Tuning a nanobody against a plant glutathione transferase

The target is a glutathione transferase from Pentapetalae.

Target sequence: MFLYSWLQVLQSIWGGVFLKEGKEQEEGFAASMENLKYLEEEIRGKKFFGGETIGLADIALGWLAHYLDIVEEIVGLKLIDQEKFPSLAAWKQEFANAPIIRENWPDRDKLVTKFVAVREANLGKGTPK

Starting nanobody, numbered sequentially along the chain: QLQLVESGGGLVQPGGSLRLSCAASGFSVNSYHAAWVRQPHGKGLEYIATITFDSDSIWYSDSVKGRFTISRDNAKNTLYLQMNSLKPEDTAMYYCARLVRRSGGYTVAYKGQGTQVTVSS

Structure prediction before any mutation:
Amino acid sequence: MFLYSWLQVLQSIWGGVFLKEGKEQEEGFAASMENLKYLEEEIRGKKFFGGETIGLADIALGWLAHYLDIVEEIVGLKLIDQEKFPSLAAWKQEFANAPIIRENWPDRDKLVTKFVAVREANLGKGTPK
Amino acid sequence: QLQLVESGGGLVQPGGSLRLSCAASGFSVNSYHAAWVRQPHGKGLEYIATITFDSDSIWYSDSVKGRFTISRDNAKNTLYLQMNSLKPEDTAMYYCARLVRRSGGYTVAYKGQGTQVTVSS
């Protein structure tokens, strides 16, 4: 099921890469790369998951287009490699450039600062309750 | 799993040149933010050169700018540091590293065992 596949991607990237370091992060990175292959196949030949225009699937999963750039910047690892995932990279650009998305997206610098703080809290003390 | 193995260090006269290599395995060298850092004997780590995973941004410390060049060879999965016009002050253990962003800026997430560079007359 499509939504289930996106939940697996979120879990492998956020929980497996962003909130990890060392060997666990390397394992989460490998799992994320495998999961991204399936998304690449699903978006191949399409502008959006909803077809020619942004649909509900694109909105629900739009975090990947913007938050993934922030995750990559913080952990220092490239997840959406254009050579390996050209259709996902193109989708990410198309989604981020859509006027309604660009006008409503949060300030990047504030998000980076918040994400760093969240990550450090999770690595240093475990997951907040 | 990421493994970083530095090589190419040695003894060289002032004004000489060396090329350091960092063989990576486990990750593609173009999939992480990389750095060269050095540690002079009895001192802390000094960040000397960085390169982002897309090679859009390269940074050098003032102490090496104009003399050192960082580069990557994706086919060989290797990071390089070309060091020219070497000075006695460049004597240190040299490490390649993967970087991560923390609240204080970029820091080392992982580094290799290092290779010694000694510049003496």

Nothing here is measured in the laboratory; all structures and binding effects are computational predictions.

The first mutant is L99→I + R102→P. The nanobody's L99 only grazes target V75 and G76, while its R102 forms a salt bridge with target E21 and lies near the like-charged target R119. The pair is predicted to diminish binding sharply, so the starting design stays. No reliable bound arrangement emerges. Proline removes the charge and restricts the backbone, which may distort the binding loop, but the two mutations are not tested separately.

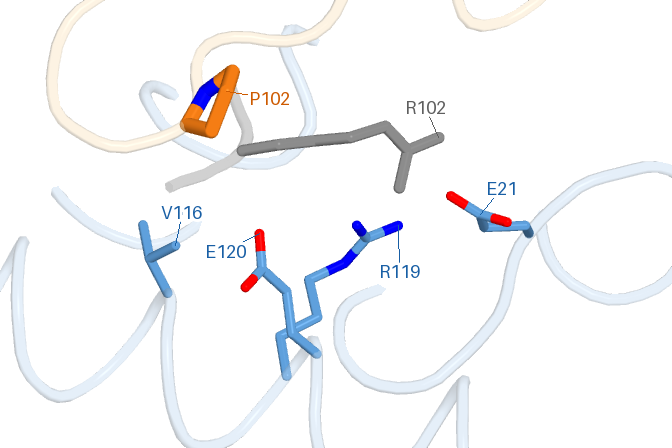
R102→P overlaid on the earlier pose near target E21, R119 and E120, with the old side chain gray, the new one orange and target residues blue. Dashes in these pictures mark polar contacts in a single prediction; only those that persist from model to model count as bonds in the text.

Next comes R98→I. The nanobody's arginine hydrogen-bonds to target Q25 and the backbone of V75, and rests against L77. This mutant is expected to be a much weaker binder and is dropped. It cannot be placed on the target with confidence. Isoleucine is shorter and its side chain forms no hydrogen bonds, which suggests that arginine's reach and polar tip help anchor the interface.

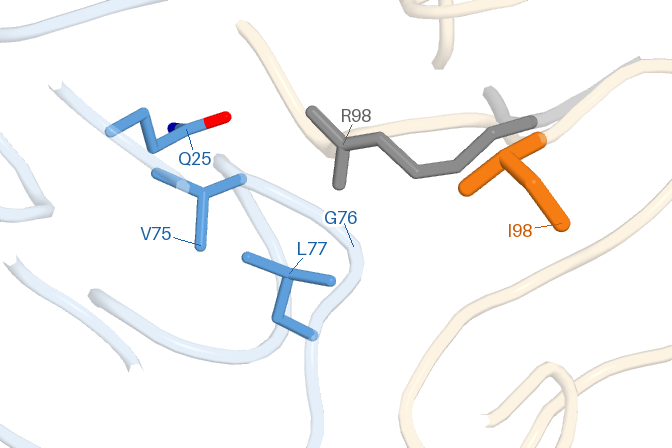
R98→I overlaid on the earlier pose, with target Q25, V75, G76 and L77.

R98→F + R101→I changes the same arginine along with nanobody R101, which forms a salt bridge with target E73, shares a backbone hydrogen bond with I74, and touches I74 and V112. The mutant is predicted to bind far more weakly and is set aside. Its position on the target is uncertain. Losing the hydrogen bonds of R98 could be explanation enough, so little can be concluded about position 101.

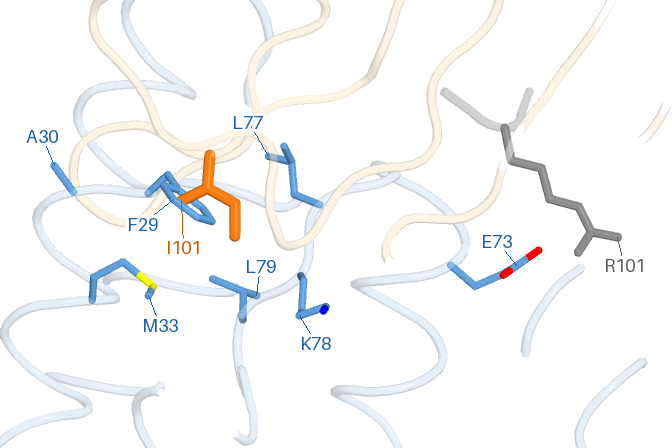
R101→I overlaid on the earlier pose, with target residues including F29, E73 and L77.

In S31→E + Y32→K + R101→V, two more nanobody residues change alongside R101: S31, whose backbone bonds to that of target K78, and Y32, which brushes target G76 and L77. The combination is predicted to diminish binding greatly, leaving the starting design in place. No dependable complex is available to explain why, and either new charge or the valine could be responsible.

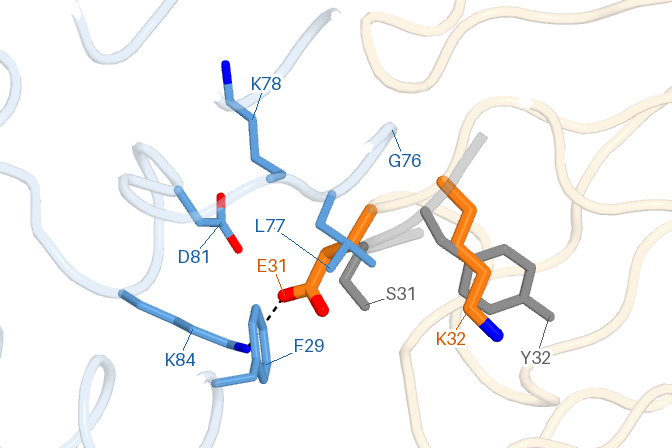
S31→E + Y32→K, with target residues including F29, G76, L77 and K78.

S31→Q + H33→N revisits nanobody S31 and also replaces H33, which lies against target G76 and shares a backbone hydrogen bond with it. These mutations are predicted to boost binding, and the mutant becomes the best design so far. Both backbone bonds persist, N33 still touches target G76, and Q31 now reaches target F29. The longer side chain meeting an aromatic ring is a plausible source of the gain, though N33 may contribute.

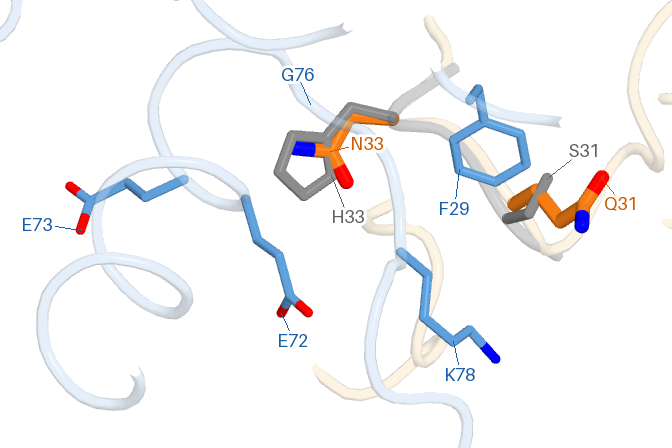
S31→Q + H33→N, with target residues including F29, G76 and K78.

On that background, A109→L replaces a nanobody alanine that has no lasting contact with the target. The result is expected to be a stronger binder, and the leucine is carried forward. L109 sits against target E21. Glutamate has a short hydrocarbon stretch beneath its charged tip, and leucine probably reaches surface there that alanine cannot.

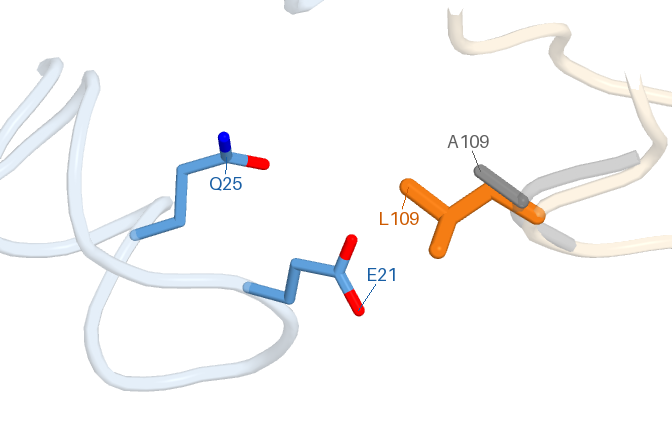
A109→L, with target E21 and Q25.

S55→G alters another nanobody residue without a steady partner on the target. Predicted binding is essentially unchanged, so serine stays. Glycine makes no regular contact either, as fits a position outside the interface.

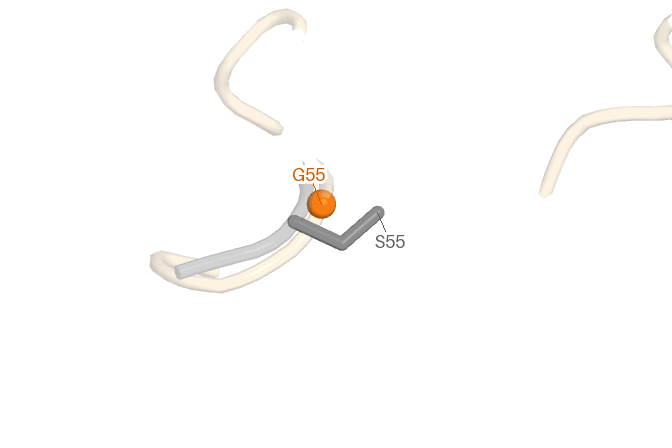
S55→G, with no target residue near enough to be drawn.

The next mutant is F27→L + Y32→F + R101→L. Nanobody F27 touches target E26, F29 and L77, Y32 skims target G76 and L77, and R101 holds its salt bridge to target E73 beside I74 and V112. This mutant is predicted to bind more tightly, and all three mutations join the best design so far. L27 retains only target F29, and F32 remains peripheral. L101 gives up the salt bridge but keeps the backbone bond, settling against target I74 and V116. Leucine may suit that hydrophobic patch better than arginine, although no single mutation can take the credit. The earlier isoleucine and valine came with other mutations, so they offer no clean comparison.

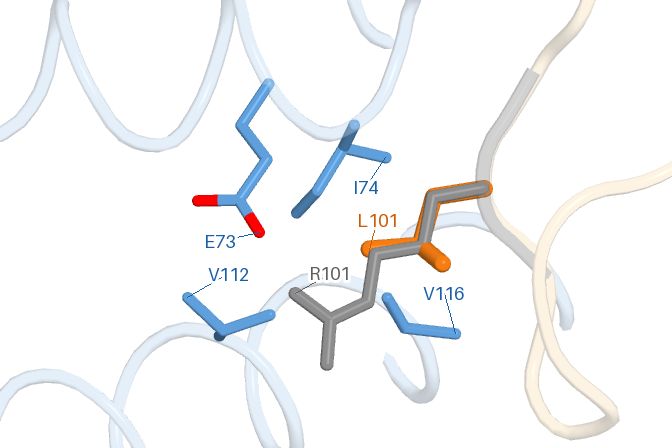
R101→L, with target E73, I74, V112 and V116.

R102→H replaces the nanobody arginine that pairs with target E21 and sits close to target R119. A much weaker binder is expected, and arginine is retained. Histidine gains a hydrogen bond to target E120 but loses the salt bridge. Attraction to E21 apparently outweighs any repulsion from R119, and a shorter, mostly neutral side chain cannot supply it.

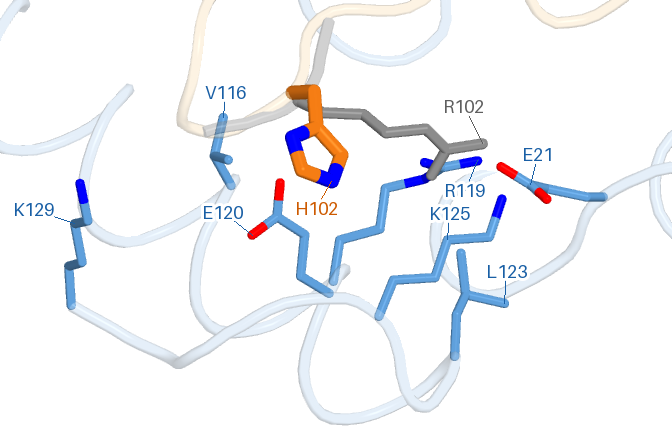
R102→H, with target residues including E21, R119 and E120.

L27→N + S103→K + Y110→P changes three separate contact points. Nanobody L27 leans on target F29, S103 hydrogen-bonds to target E120 through both backbone and side chain, and Y110 lies against target G22 and bonds to its backbone. Together the mutations are predicted to diminish binding, and none is kept. N27 scarcely reaches F29, K103 touches E120 but keeps only the backbone bond, and P110 has no steady contact. Elsewhere, nanobody R102 gains contact with target E120, while L109 comes away from target E21. Several losses probably add up.

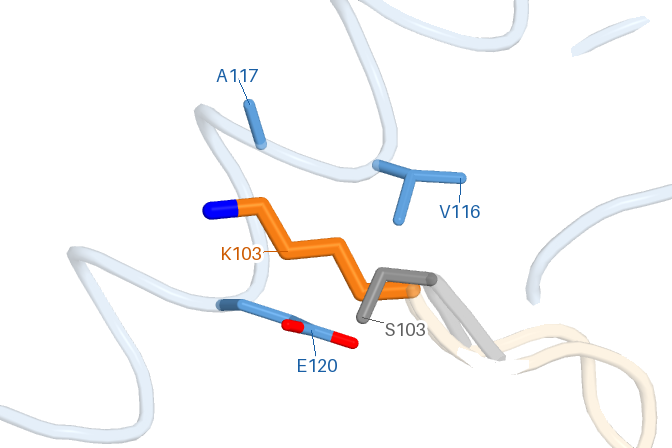
S103→K, with target V116, A117 and E120.

G105→S + L109→A replaces a nanobody glycine with no stable target contact and the leucine that touches target E21. The mutant is predicted to bind more weakly and is discarded. Neither new residue engages the target. Since leucine at 109 helps on its own, undoing that mutation is the likeliest cause.

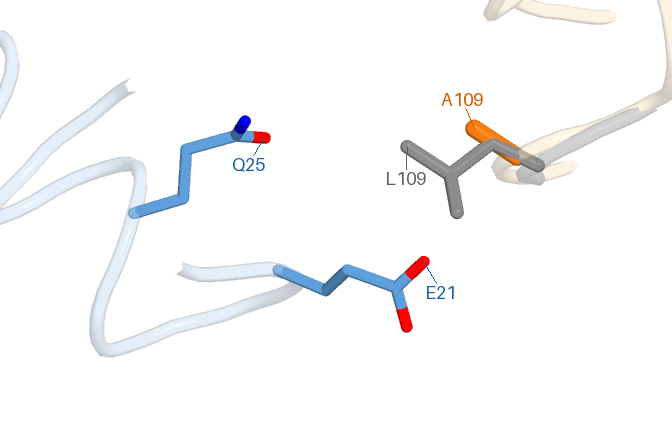
L109→A, with target E21 and Q25.

L101→Y + L109→D exchanges two nanobody leucines, the first against target I74 and V116 and the second against target E21. This pair is predicted to diminish binding severely, so both leucines stay. Y101 preserves the contacts at its position, whereas D109 puts a negative charge beside the target's negative E21. Repulsion is the more evident explanation.

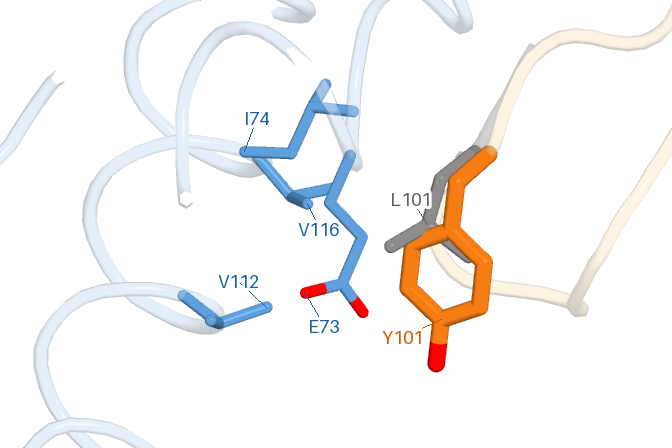
L101→Y, with target E73, I74, V112 and V116.

N30→D + L101→Y + L109→A changes the same two leucines, plus nanobody N30, which lightly touches target K78. The mutant is expected to be a weaker binder and is not adopted. D30 remains marginal, Y101 adds target V112 to its contacts, and nanobody R98 gains a bond to the backbone of target G76, but A109 loses target E21. The setback is smaller than with D109, consistent with a like charge costing more than a missing contact. The tyrosine's own effect remains unresolved.

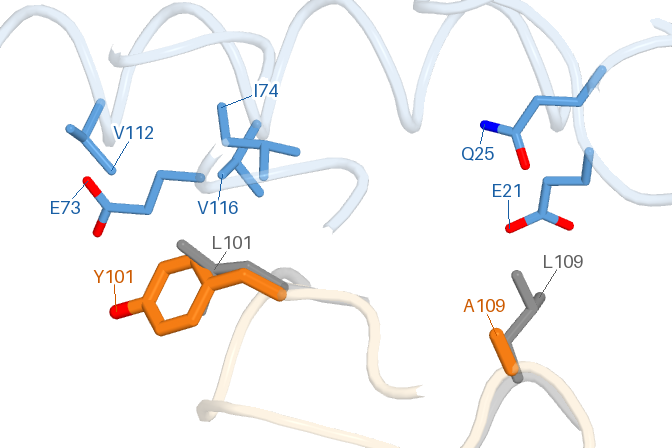
L101→Y + L109→A, with target residues including E21, I74, V112 and V116.

Y110→N replaces the nanobody tyrosine that covers target G22 and hydrogen-bonds to its backbone. With asparagine, the nanobody is predicted to bind more weakly, so tyrosine remains. N110 makes no persistent contact, and a new one between nanobody R102 and target E120 does not compensate. Asparagine can form hydrogen bonds but is probably too short to do so here.

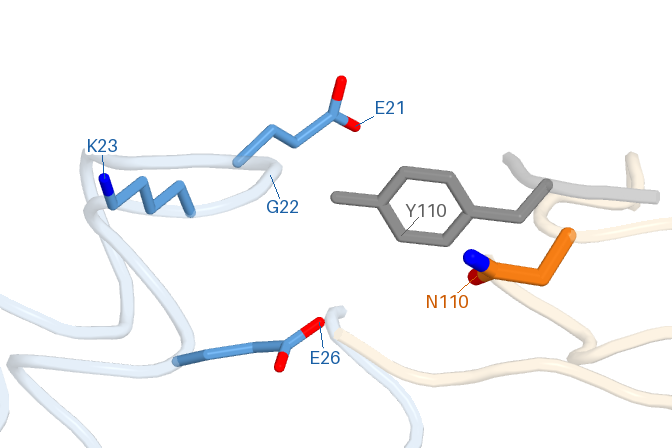
Y110→N, with target E21, G22, K23 and E26.

F53→Y + R98→L alters nanobody F53, which nestles against target E72, G76, L77 and K78, and R98, with its bonds to target Q25 and V75. The mutant is predicted to bind much more weakly and is rejected. It yields no trustworthy bound structure. Every mutant lacking R98 shares this result, which points to the lost arginine, although harm from the tyrosine cannot be excluded.

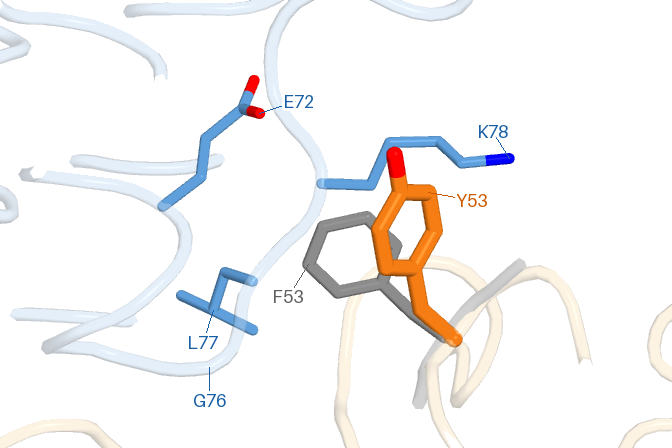
F53→Y overlaid on the earlier pose, with target E72, G76, L77 and K78.

The best design overall carries F27→L + S31→Q + Y32→F + H33→N + R101→L + A109→L. It is expected to be a far stronger binder than the starting nanobody, with moderate confidence in its modelled interface.

Final sequence: QLQLVESGGGLVQPGGSLRLSCAASGLSVNQFNAAWVRQPHGKGLEYIATITFDSDSIWYSDSVKGRFTISRDNAKNTLYLQMNSLKPEDTAMYYCARLVLRSGGYTVLYKGQGTQVTVSS

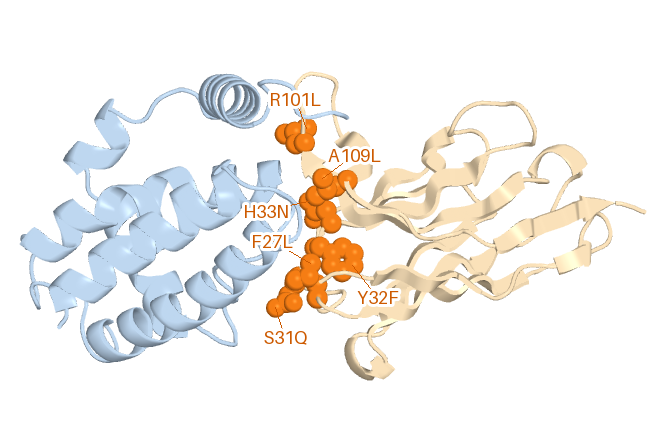
The final complex, with the target pale blue, the nanobody pale orange and side chains that differ from the start as orange spheres.

Against this target, the predictions favor a binder whose positions 31, 33 and 101 make backbone hydrogen bonds to target K78, G76 and I74, with binder F53 and V100 resting along the same stretch. They favor arginine at 98, bonding to target Q25 and V75, and at 102, pairing with target E21. Leucine at 109 and tyrosine at 110 supply the reach to cover target E21 and G22. With less certainty, because the mutations come in groups, they favor leucine at 27 and glutamine at 31 against target F29, leucine at 101 against target I74 and V116, and serine at 103 bonding to target E120. They argue against making position 98 hydrophobic, removing the positive charge at 102, shortening the side chains at 109 or 110, and placing an acidic residue beside target E21.